# Editing a nanobody against a fungal DUF3237 domain protein

The target, a DUF3237 domain protein from leotiomyceta: MAGFPSLKPAFTVRVAVDAPFPVGSHHRKAPLVVVPMVGGTVISEPGFTPALNAKFEGIGNDYIRNDPDGKYMRLNAHGVVKTDDDALIYIHYQGTVNLTEGVVKALSGQAGDAETPYGDSFTSFNIETGDERYKDLENGVFVGQGHFVTKTGEKAIVEYKVSQVVLG

The starting nanobody: QVQLQESGGGLVQAGGSLRLSCAASGTDFAIYVNGWYRQAPGKQREWVAGIFGGNKKFYADFVKGRFTISRDNAKNTVFLQMNSLKPEDTAVYYCNRTLLLGLDGKDPWGKGTQVTVSS

Predicted structure:
Amino acid sequence: MAGFPSLKPAFTVRVAVDAPFPVGSHHRKAPLVVVPMVGGTVISEPGFTPALNAKFEGIGNDYIRNDPDGKYMRLNAHGVVKTDDDALIYIHYQGTVNLTEGVVKALSGQAGDAETPYGDSFTSFNIETGDERYKDLENGVFVGQGHFVTKTGEKAIVEYKVSQVVLG
Amino acid sequence: QVQLQESGGGLVQAGGSLRLSCAASGTDFAIYVNGWYRQAPGKQREWVAGIFGGNKKFYADFVKGRFTISRDNAKNTVFLQMNSLKPEDTAVYYCNRTLLLGLDGKDPWGKGTQVTVSS
């Protein structure tokens, strides 16, 4: 082994988002935009343990900072999911979105129905739960890549394919 | 309060040029995408161009190479330089703004500015 870790498919996260709150910032150059997370799912890939079949519970928020030059937005998202067997799981992810021309057109409604390519958003995931059935999720290191799905008149969906960092 | 006011329209001969201005006071250009739109008589309003961030610019195919969008951050003003104008560019031109992830909502449209291109 060369000492570099490997990645193993773990779960897919889909988040439905609602209209942003453009809070701004008086003292920072990277303004704050808070994006409500109003739905979505977390579903494990085949072979991943523990198996996950969960829906977002309540309302989360992504506390996004836009770089002043418009090249990246910096994600900081917090939410809770509830499994089909009633466990509550906290999900936190941080990362970046490369604001390419295609991403900006999709996210501003200028692309109509669109699905951006993977490769523009990368995130890390932290997971917490008090439920014994899912406790091993707390010990994993998880990273994802994402893309956006937009449809005119519908809430935007961000989808992350998440992998567990494992022995290389 | 956000106030978007269009100006700079007029009558011009085919092949000529005009520069439209959009007064965008109160717009944080780091979080809003500013856009130009147009509506010809009997047609739906259509997107023309957009600008975001430092210098990220986008154009509809029917104006590519002829129109240039730009922004003066100090004056809170967005511009549309229209060159090589054709009679089919005749329309009322509007500016507006959107947020990234802002769904399909927009601020109320202004009065616009009339551009008329004679043959």
């Amino acid at each position: 082994m060369a000492g570099f870790p490997s990645l193993k498919p773990a779960f897919t996260v889909r988040v439905a988002v609602d209209a942003p709150f453009p809070v701004g910032s008086h003292h920072r150059k990277a303004p704050l935009v808070v994006v409500p997370m109003v739905g979505g799912t977390v579903i494990s890939e085949p072979g991943f343990t523990p198996a996950l079949n969960a829906k977002f519970e309540g309302i989360g928020n992504d506390y996004i900072r836009n770089d002043p030059d418009g090249k990246y937005m910096r994600l900081n998202a917090h939410g809770v999911v509830k499994t089909d067997d009633d466990a509550l799981i906290y999900i936190h992810y941080q990362g970046t979105v490369n604001l390419t021309e295609g991403v900006v057109k999709a996210l501003s409604g200028q692309a109509g129905d669109a699905e951006t390519p993977y490769g523009d958003s990368f995130t890390s995931f932290n997971i917490e739960t008090g439920d014994e059935r899912y406790k091993d999720l707390e010990n994993g290191v998880f990273v994802g890549q994402g893309h956006f799905v937009t449809k005119t008149g519908e809430k935007a969906i961000v989808e992350y394919k998440v992998s567990q960092v494992v022995l290389g | 309060q956000v106030q978007l006011q269009e100006s700079g329209g007029g009558l011009v001969q085919a092949g000529g040029s005009l520069r439209l201005s959009c007064a965008a006071s109160g717009t944080d250009f780091a979080i809003y995408v500013n856009g130009w739109y147009r509506q010809a008589p009997g047609k739906q309003r259509e997107w023309v161009a957009g600008i975001f961030g430092g210098n990220k610019k986008f154009y509809a195919d029917f104006v590519k190479g002829r129109f240039t969008i730009s922004r003066d951050n100090a004056k809170n003003t967005v511009f549309l330089q229209m060159n090589s104008l054709k009679p089919e560019d005749t329309a009322v031109y509007y500016c507006n703004r959107t947020l990234l992830l802002g769904l399909d909502g927009k601020d109320p449209w202004g009065k616009g500015t009339q551009v008329t291109v004679s043959s």

Numbering is sequential along each chain, not by antibody convention. Binder CDR1 lies against target Pro22, Pro31 and Val33. CDR2 spans the target's Asp69 loop and the helix bearing Glu101 and Val104, while CDR3 meets a hydrophobic patch around target Val35, Leu107 and Phe148. All structures and outcomes here are computed, not measured.

## Phe52→Leu and Lys56→Arg

Binder Phe52 rests on target Gly70, Leu99 and Val104, and binder Lys56 hydrogen-bonds to the target Leu99 backbone. The mutant is superior by the score, and both edits carry forward. Leu52 only grazes its neighbours, but Arg56 bonds to the backbones of both target Leu99 and Gly70. Its guanidinium group, with several hydrogen-bond donors, may outweigh the lost packing.

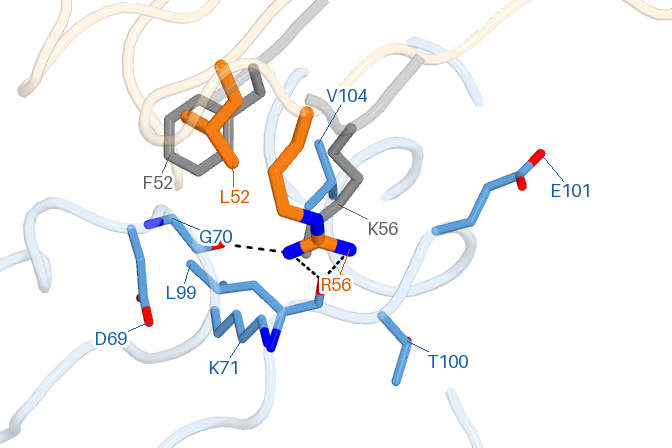
Lys56→Arg and Phe52→Leu near target Gly70, Leu99 and Val104, with old side chains gray, new ones orange and target residues blue. These views use one predicted model apiece and draw its polar contacts as dashes; some don't hold up in repeat predictions, and the text doesn't count them.

## Tyr32→Leu and Leu103→Gly

Binder Tyr32 touches target Pro22, and binder Leu103 touches target Leu107, Thr150 and Ala156. The pair is predicted to be deleterious and is dropped. The binder shifts, Leu32 meets target Val33 and Asn66, and Gly103 makes no lasting contact. Lost hydrophobic packing may contribute.

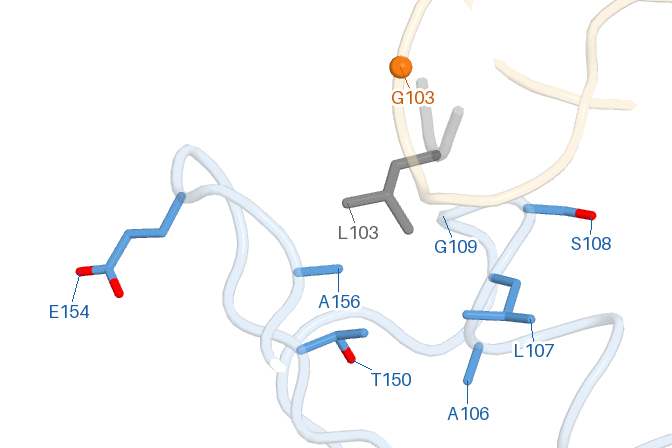
Leu103→Gly beside target Leu107, Thr150 and Ala156.

## Asp28→Ser, Val33→Ile, Phe58→Tyr and Leu99→Asn

Binder Asp28 and Val33 only skim the target. Binder Phe58 lies on target Glu101 and Val104, and binder Leu99 on target Pro20 and Pro22. This mutant is far inferior by the score and is set aside. Tyr58 bonds to the target Leu99 backbone, but Ser28 and Ile33 find no steady partner. Polar Asn99 makes only faint contact, and probably suits the proline rings poorly.

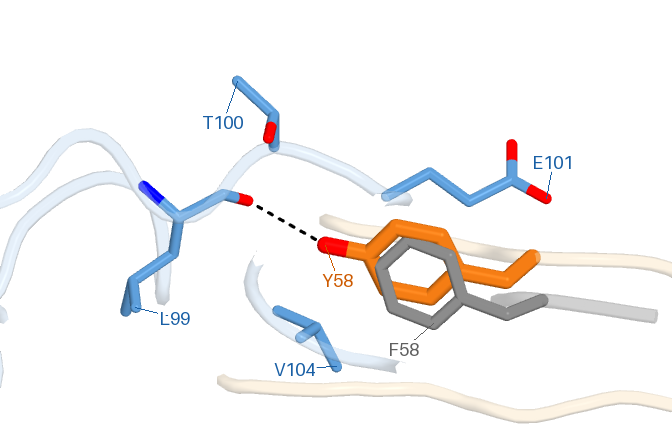
Phe58→Tyr beside target Leu99, Glu101 and Val104.

## Gly53→His, Phe58→Asn, Leu101→Met and Leu103→His

Binder Gly53 grazes the target's Asp69 loop, and Phe58 rests on the helix. Binder Leu101 contacts target Val35, Leu107 and Phe148, with Leu103 packed nearby. The edits are predicted to weaken binding greatly and are discarded. His53 gains contacts and Met101 holds the patch, but Asn58 loses target Val104 and His103 loses target Leu107. CDR1 also loosens, perhaps displaced by His53.

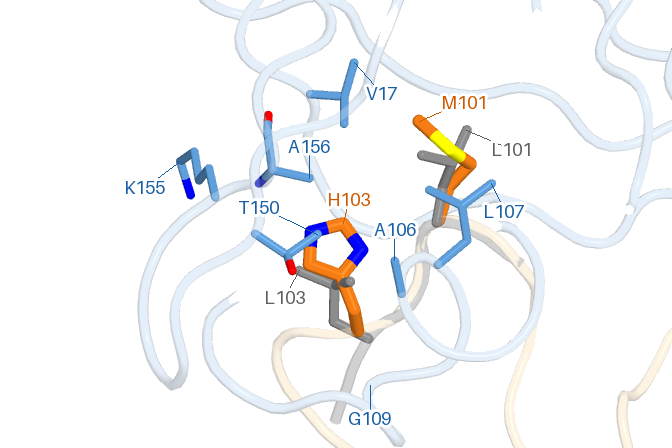
Leu101→Met and Leu103→His near target Val17, Leu107 and Thr150.

## Leu52→Ile, Gly53→Arg, Tyr59→Trp and Leu100→Met

Binder Leu52 and Gly53 make light contact, and Tyr59 has a backbone hydrogen bond to target Lys105. Binder Leu100 sits among target Met73, Leu99, Val104 and Leu107. The combination is expected to hurt and is not kept. Arg53 bonds to the target backbone at Lys29 and Asp67, but Trp59 loses its bond and Met100 retains only target Val104 and Leu107. These losses plausibly outweigh the gains.

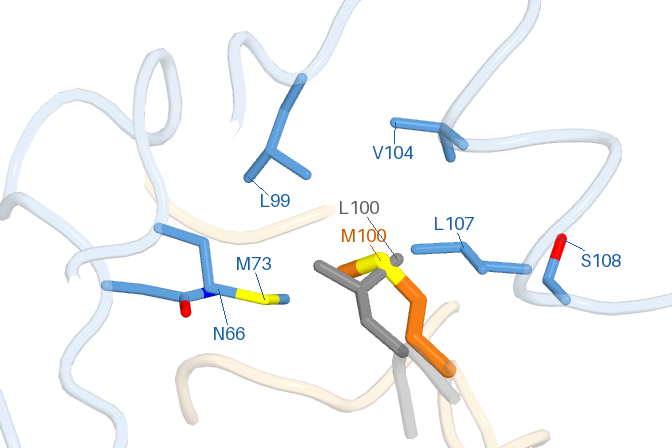
Leu100→Met among target Met73, Leu99, Val104 and Leu107.

## Gly54→Glu, Asn55→Glu, Phe58→Val and Leu103→Met

Binder Gly54 shares a backbone hydrogen bond with target Pro68, while Asn55 has no steady partner. Binder Phe58 lies on the helix, and Leu103 on target Leu107, Thr150 and Ala156. The mutant is predicted to strengthen binding and becomes the best design so far.

Glu54 keeps the bond and adds packing. Glu55 forms a backbone bond with target Asp69, despite their like charges, and a salt bridge with target Lys71. Val58 still covers the helix, and Met103 touches target Leu107 and Gly109. Fuller engagement of the loop is a likely reason, though no edit is isolated.

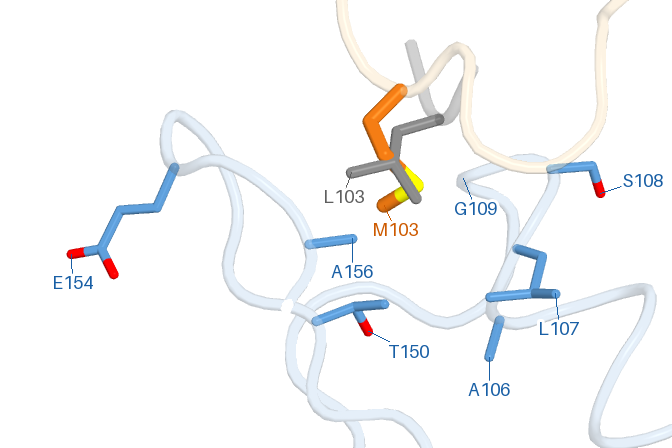
Leu103→Met near target Leu107, Gly109 and Thr150.

## Gly53→Ala and Glu55→Asp

Binder Gly53 skims the loop where Glu55 engages target Asp69 and Lys71. By the model, this mutant is much less likely to bind, and it is dropped. Ala53 presses on target Asp69, while Asp55 keeps the salt bridge but loses the backbone bond and packing. The added methyl group or the shorter acid may spoil the fit between the loops.

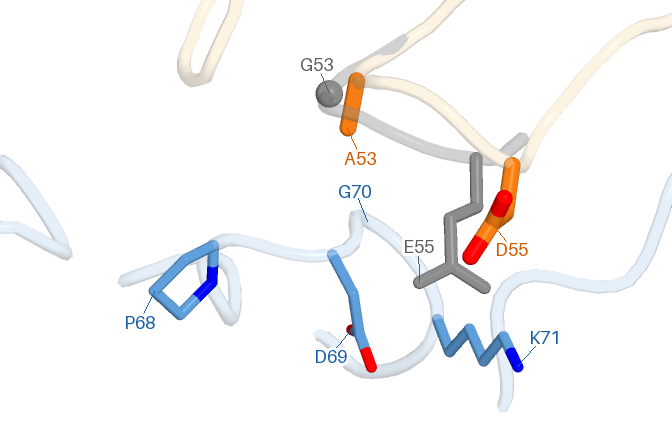
Glu55→Asp and Gly53→Ala against target Pro68 through Lys71.

## Gly53→Glu, Glu55→Lys, Thr98→Gln and Leu100→Phe

Binder Gly53 and Glu55 face the same loop, and Thr98 brushes target Ser108 and Gln110. Binder Leu100 contacts target Leu99, Val104 and Leu107. The set is predicted to be strongly deleterious and is discarded. Lys55 and Gln98 lose contact, Phe100 reaches target Val35, Ile64 and Met73, and the binder shifts at the expense of CDR1. Extra bulk at 53 or 100 may drive the movement.

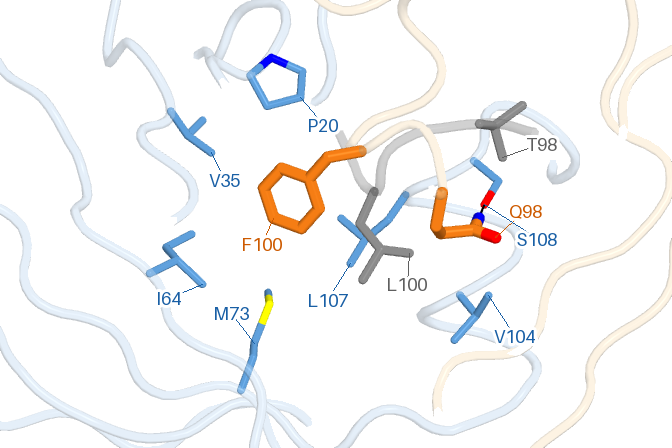
Leu100→Phe and Thr98→Gln near target Ile64, Met73 and Ser108.

## Glu55→Gly and Leu100→Val

Binder Glu55 pairs with target Lys71, and Leu100 lies against target Leu99, Val104 and Leu107. Shortening both is expected to hurt greatly, so neither edit stays. Gly55 retains only the backbone bond, and Val100 touches only target Met73 and Leu107. Thinner packing at both sites probably explains the result.

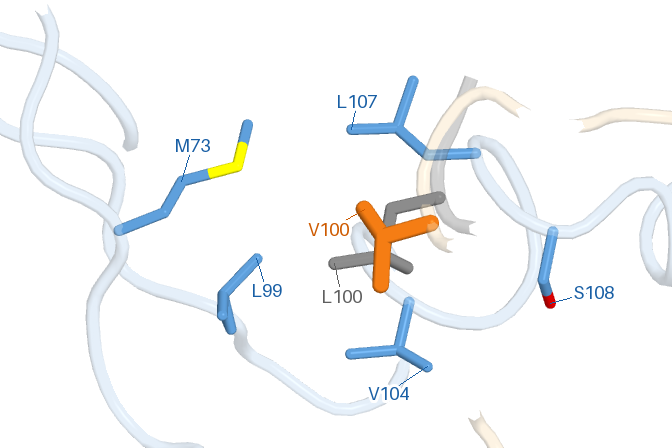
Leu100→Val among target Met73, Leu99, Val104 and Leu107.

## Tyr32→Phe and Leu100→Phe

Binder Tyr32 rests on target Pro22, and Leu100 on target Leu99, Val104 and Leu107. The mutant is inferior by the score and is not kept. Phe32 preserves the proline contact, whereas Phe100 trades target Leu99 and Val104 for Met73. A ring may fit here less well than leucine, though the missing Tyr32 hydroxyl could also matter.

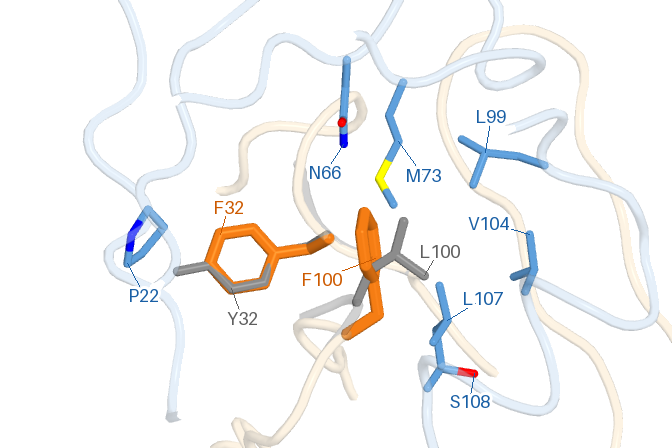
Leu100→Phe and Tyr32→Phe with target Pro22, Met73 and Leu107.

## Glu55→Gln and Leu100→Tyr

These edits alter the binder's salt bridge to target Lys71 and its leucine against the helix. They are predicted to weaken binding and are dropped. Gln55 still hydrogen-bonds to target Lys71, but Tyr100 turns to target Asn66 and Met73. Its new hydrogen bond with Asn66 apparently does not repay the abandoned hydrophobic contacts.

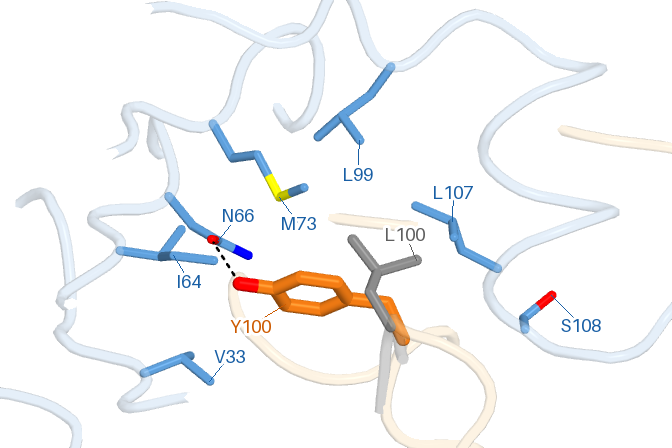
Leu100→Tyr near target Asn66, Met73 and Leu107.

## Val58→Tyr and Thr98→Asn

Binder Val58 touches target Glu101, Val104 and Lys105, while Thr98 grazes target Ser108 and Gln110. The mutant is less likely to bind, by the model, and is set aside. Tyr58 bonds to the target Leu99 backbone and Asn98 meets target Ser108. However, binder Tyr59 loses its backbone bonds to the helix, perhaps because the neighbouring ring holds it away.

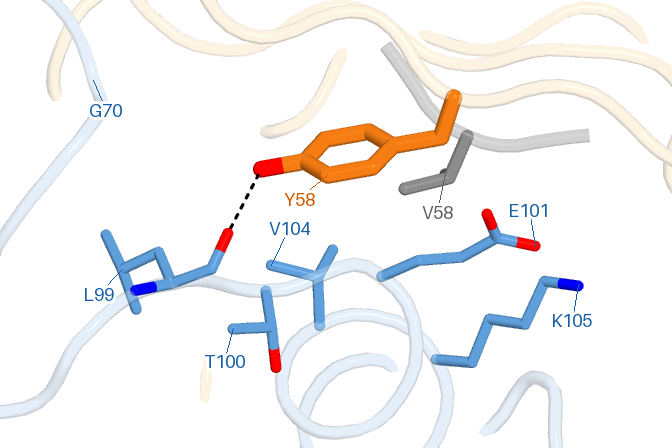
Val58→Tyr beside target Leu99, Glu101, Val104 and Lys105.

## Glu55→Arg and Gly102→Phe

Binder Glu55 engages target Asp69 and Lys71, and Gly102 lightly touches target Pro20 and Leu107. The pair is predicted to be neutral, so the best design so far stands. Arg55 keeps the backbone bond and packing without the salt bridge, and Phe102 covers target Ala19 and Pro20. Either the salt bridge matters little or the new packing offsets its loss.

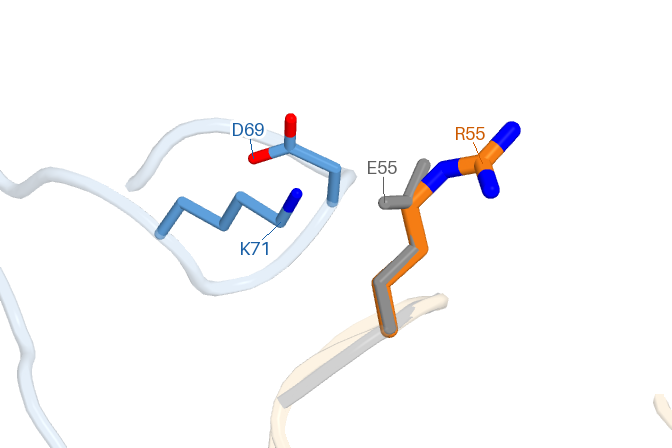
Glu55→Arg beside target Asp69 and Lys71.

## Tyr32→Leu and Gly53→His

Binder Tyr32 contacts target Pro22, and Gly53 skims target Pro68 through Gly70. This mutant is far inferior by the score and is discarded. Leu32 loses contact. His53 hydrogen-bonds to the loop, but binder Glu54 loses its hold on target Pro68, suggesting that a side chain at 53 disturbs its neighbours.

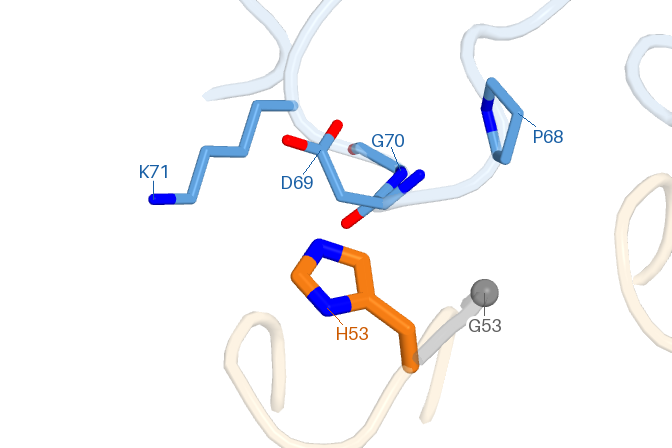
Gly53→His against target Pro68 through Lys71.

## Tyr32→Asn and Glu54→Asp

Binder Tyr32 lies on target Pro22, and Glu54 bonds to the target Pro68 backbone. The edits are predicted to weaken binding sharply and are not kept. Asn32 merely brushes target Pro31, and the backbone bond from Asp54 moves to target Asp69. The binder shifts and sheds CDR1 contacts, a likely source of the penalty.

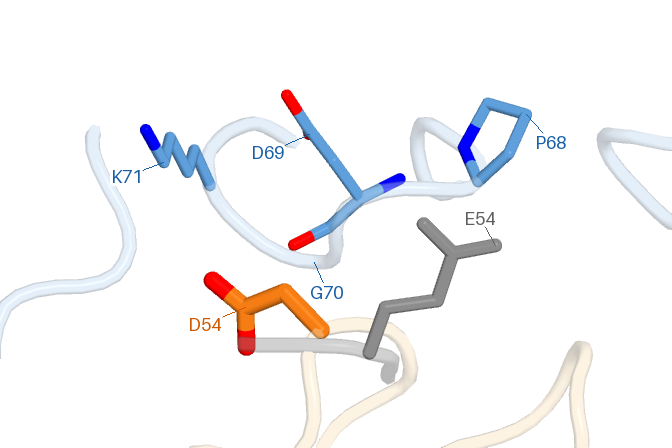
Glu54→Asp beside target Pro68, Asp69 and Gly70.

## Leu101→Phe and Gly102→Asp

Binder Leu101 contacts target Val17, Val35, Leu107 and Phe148, with a backbone bond to Leu107. Binder Gly102 grazes target Pro20 and Leu107. The pair is predicted to be beneficial and carries forward. Phe101 keeps the leucine's contacts and adds target Met73, while Asp102 rests on target Ala19 and Pro20. The ring may fill the hydrophobic patch more completely, but either edit could be responsible.

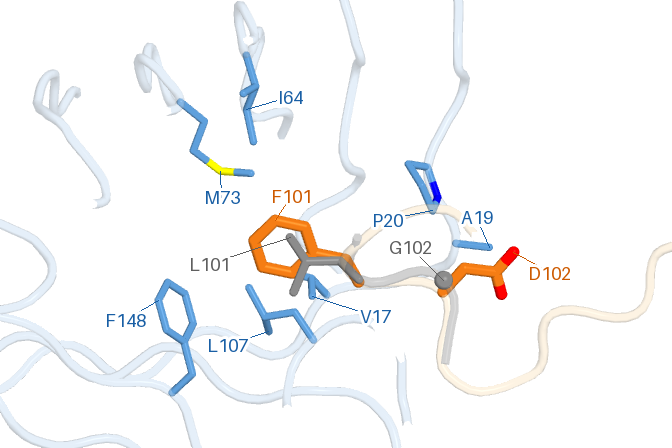
Leu101→Phe and Gly102→Asp near target Ala19, Pro20, Met73 and Phe148.

## Tyr32→Val and Val58→Phe

Binder Tyr32 touches target Pro22, and Val58 touches target Glu101 and Val104. The edits are expected to hurt and are dropped. Val32 has no steady contact. Phe58 adds target Thr100, but binder Tyr59 loses its backbone bond to target Lys105, again suggesting that a ring at 58 crowds the helix.

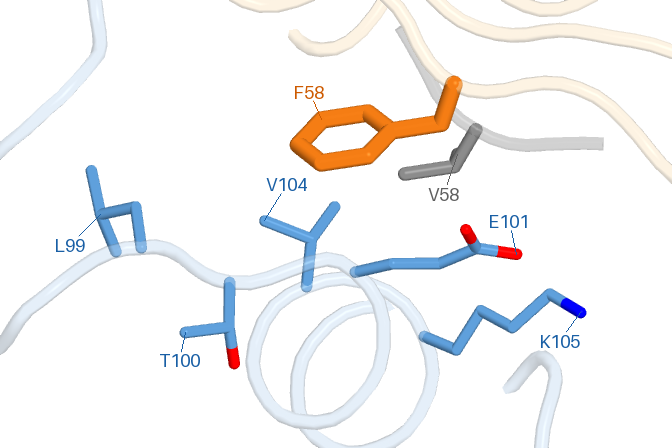
Val58→Phe beside target Thr100, Glu101 and Val104.

## The combined edits

The best design overall: QVQLQESGGGLVQAGGSLRLSCAASGTDFAIYVNGWYRQAPGKQREWVAGILGEERKVYADFVKGRFTISRDNAKNTVFLQMNSLKPEDTAVYYCNRTLLFDMDGKDPWGKGTQVTVSS

It carries Phe52→Leu, Gly54→Glu, Asn55→Glu, Lys56→Arg, Phe58→Val, Leu101→Phe, Gly102→Asp and Leu103→Met. It is far superior to the start by the score, and its interface is predicted with confidence.

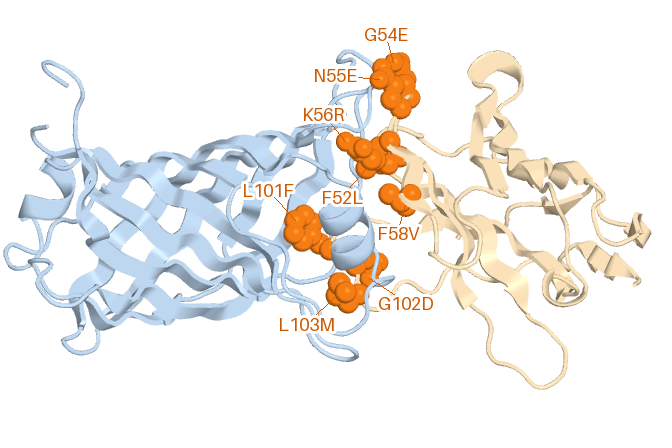
The final complex, with the target pale blue, the binder pale orange and side chains that differ from the start as orange spheres.

The predictions favor a hydrophobic CDR3 core: binder Leu99 on the target prolines, Leu100 against the helix, and Phe101 on the patch around target Phe148. Binder positions 102 and 103 appear more flexible, with aspartate and methionine both adding side-chain contact.

In CDR2, they favor backbone hydrogen bonds from binder positions 54 and 55 to target Pro68 and Asp69, supported by long side chains such as glutamate. Binder Arg56 reaches the target backbone, and compact Val58 suits the helix. Binder Ile31 and Tyr32 cover target Pro22, while framework Tyr37 and Trp47 meet target Gln110.

The predictions disfavor a side chain at binder position 53, replacement of Tyr32 or Leu100, shorter acids at 54 or 55, and a return to a ring at 58. Because every mutant combines edits, these preferences are inferred from patterns. An added hydrogen bond is seldom predicted to help this binder when it costs existing packing or backbone bonds.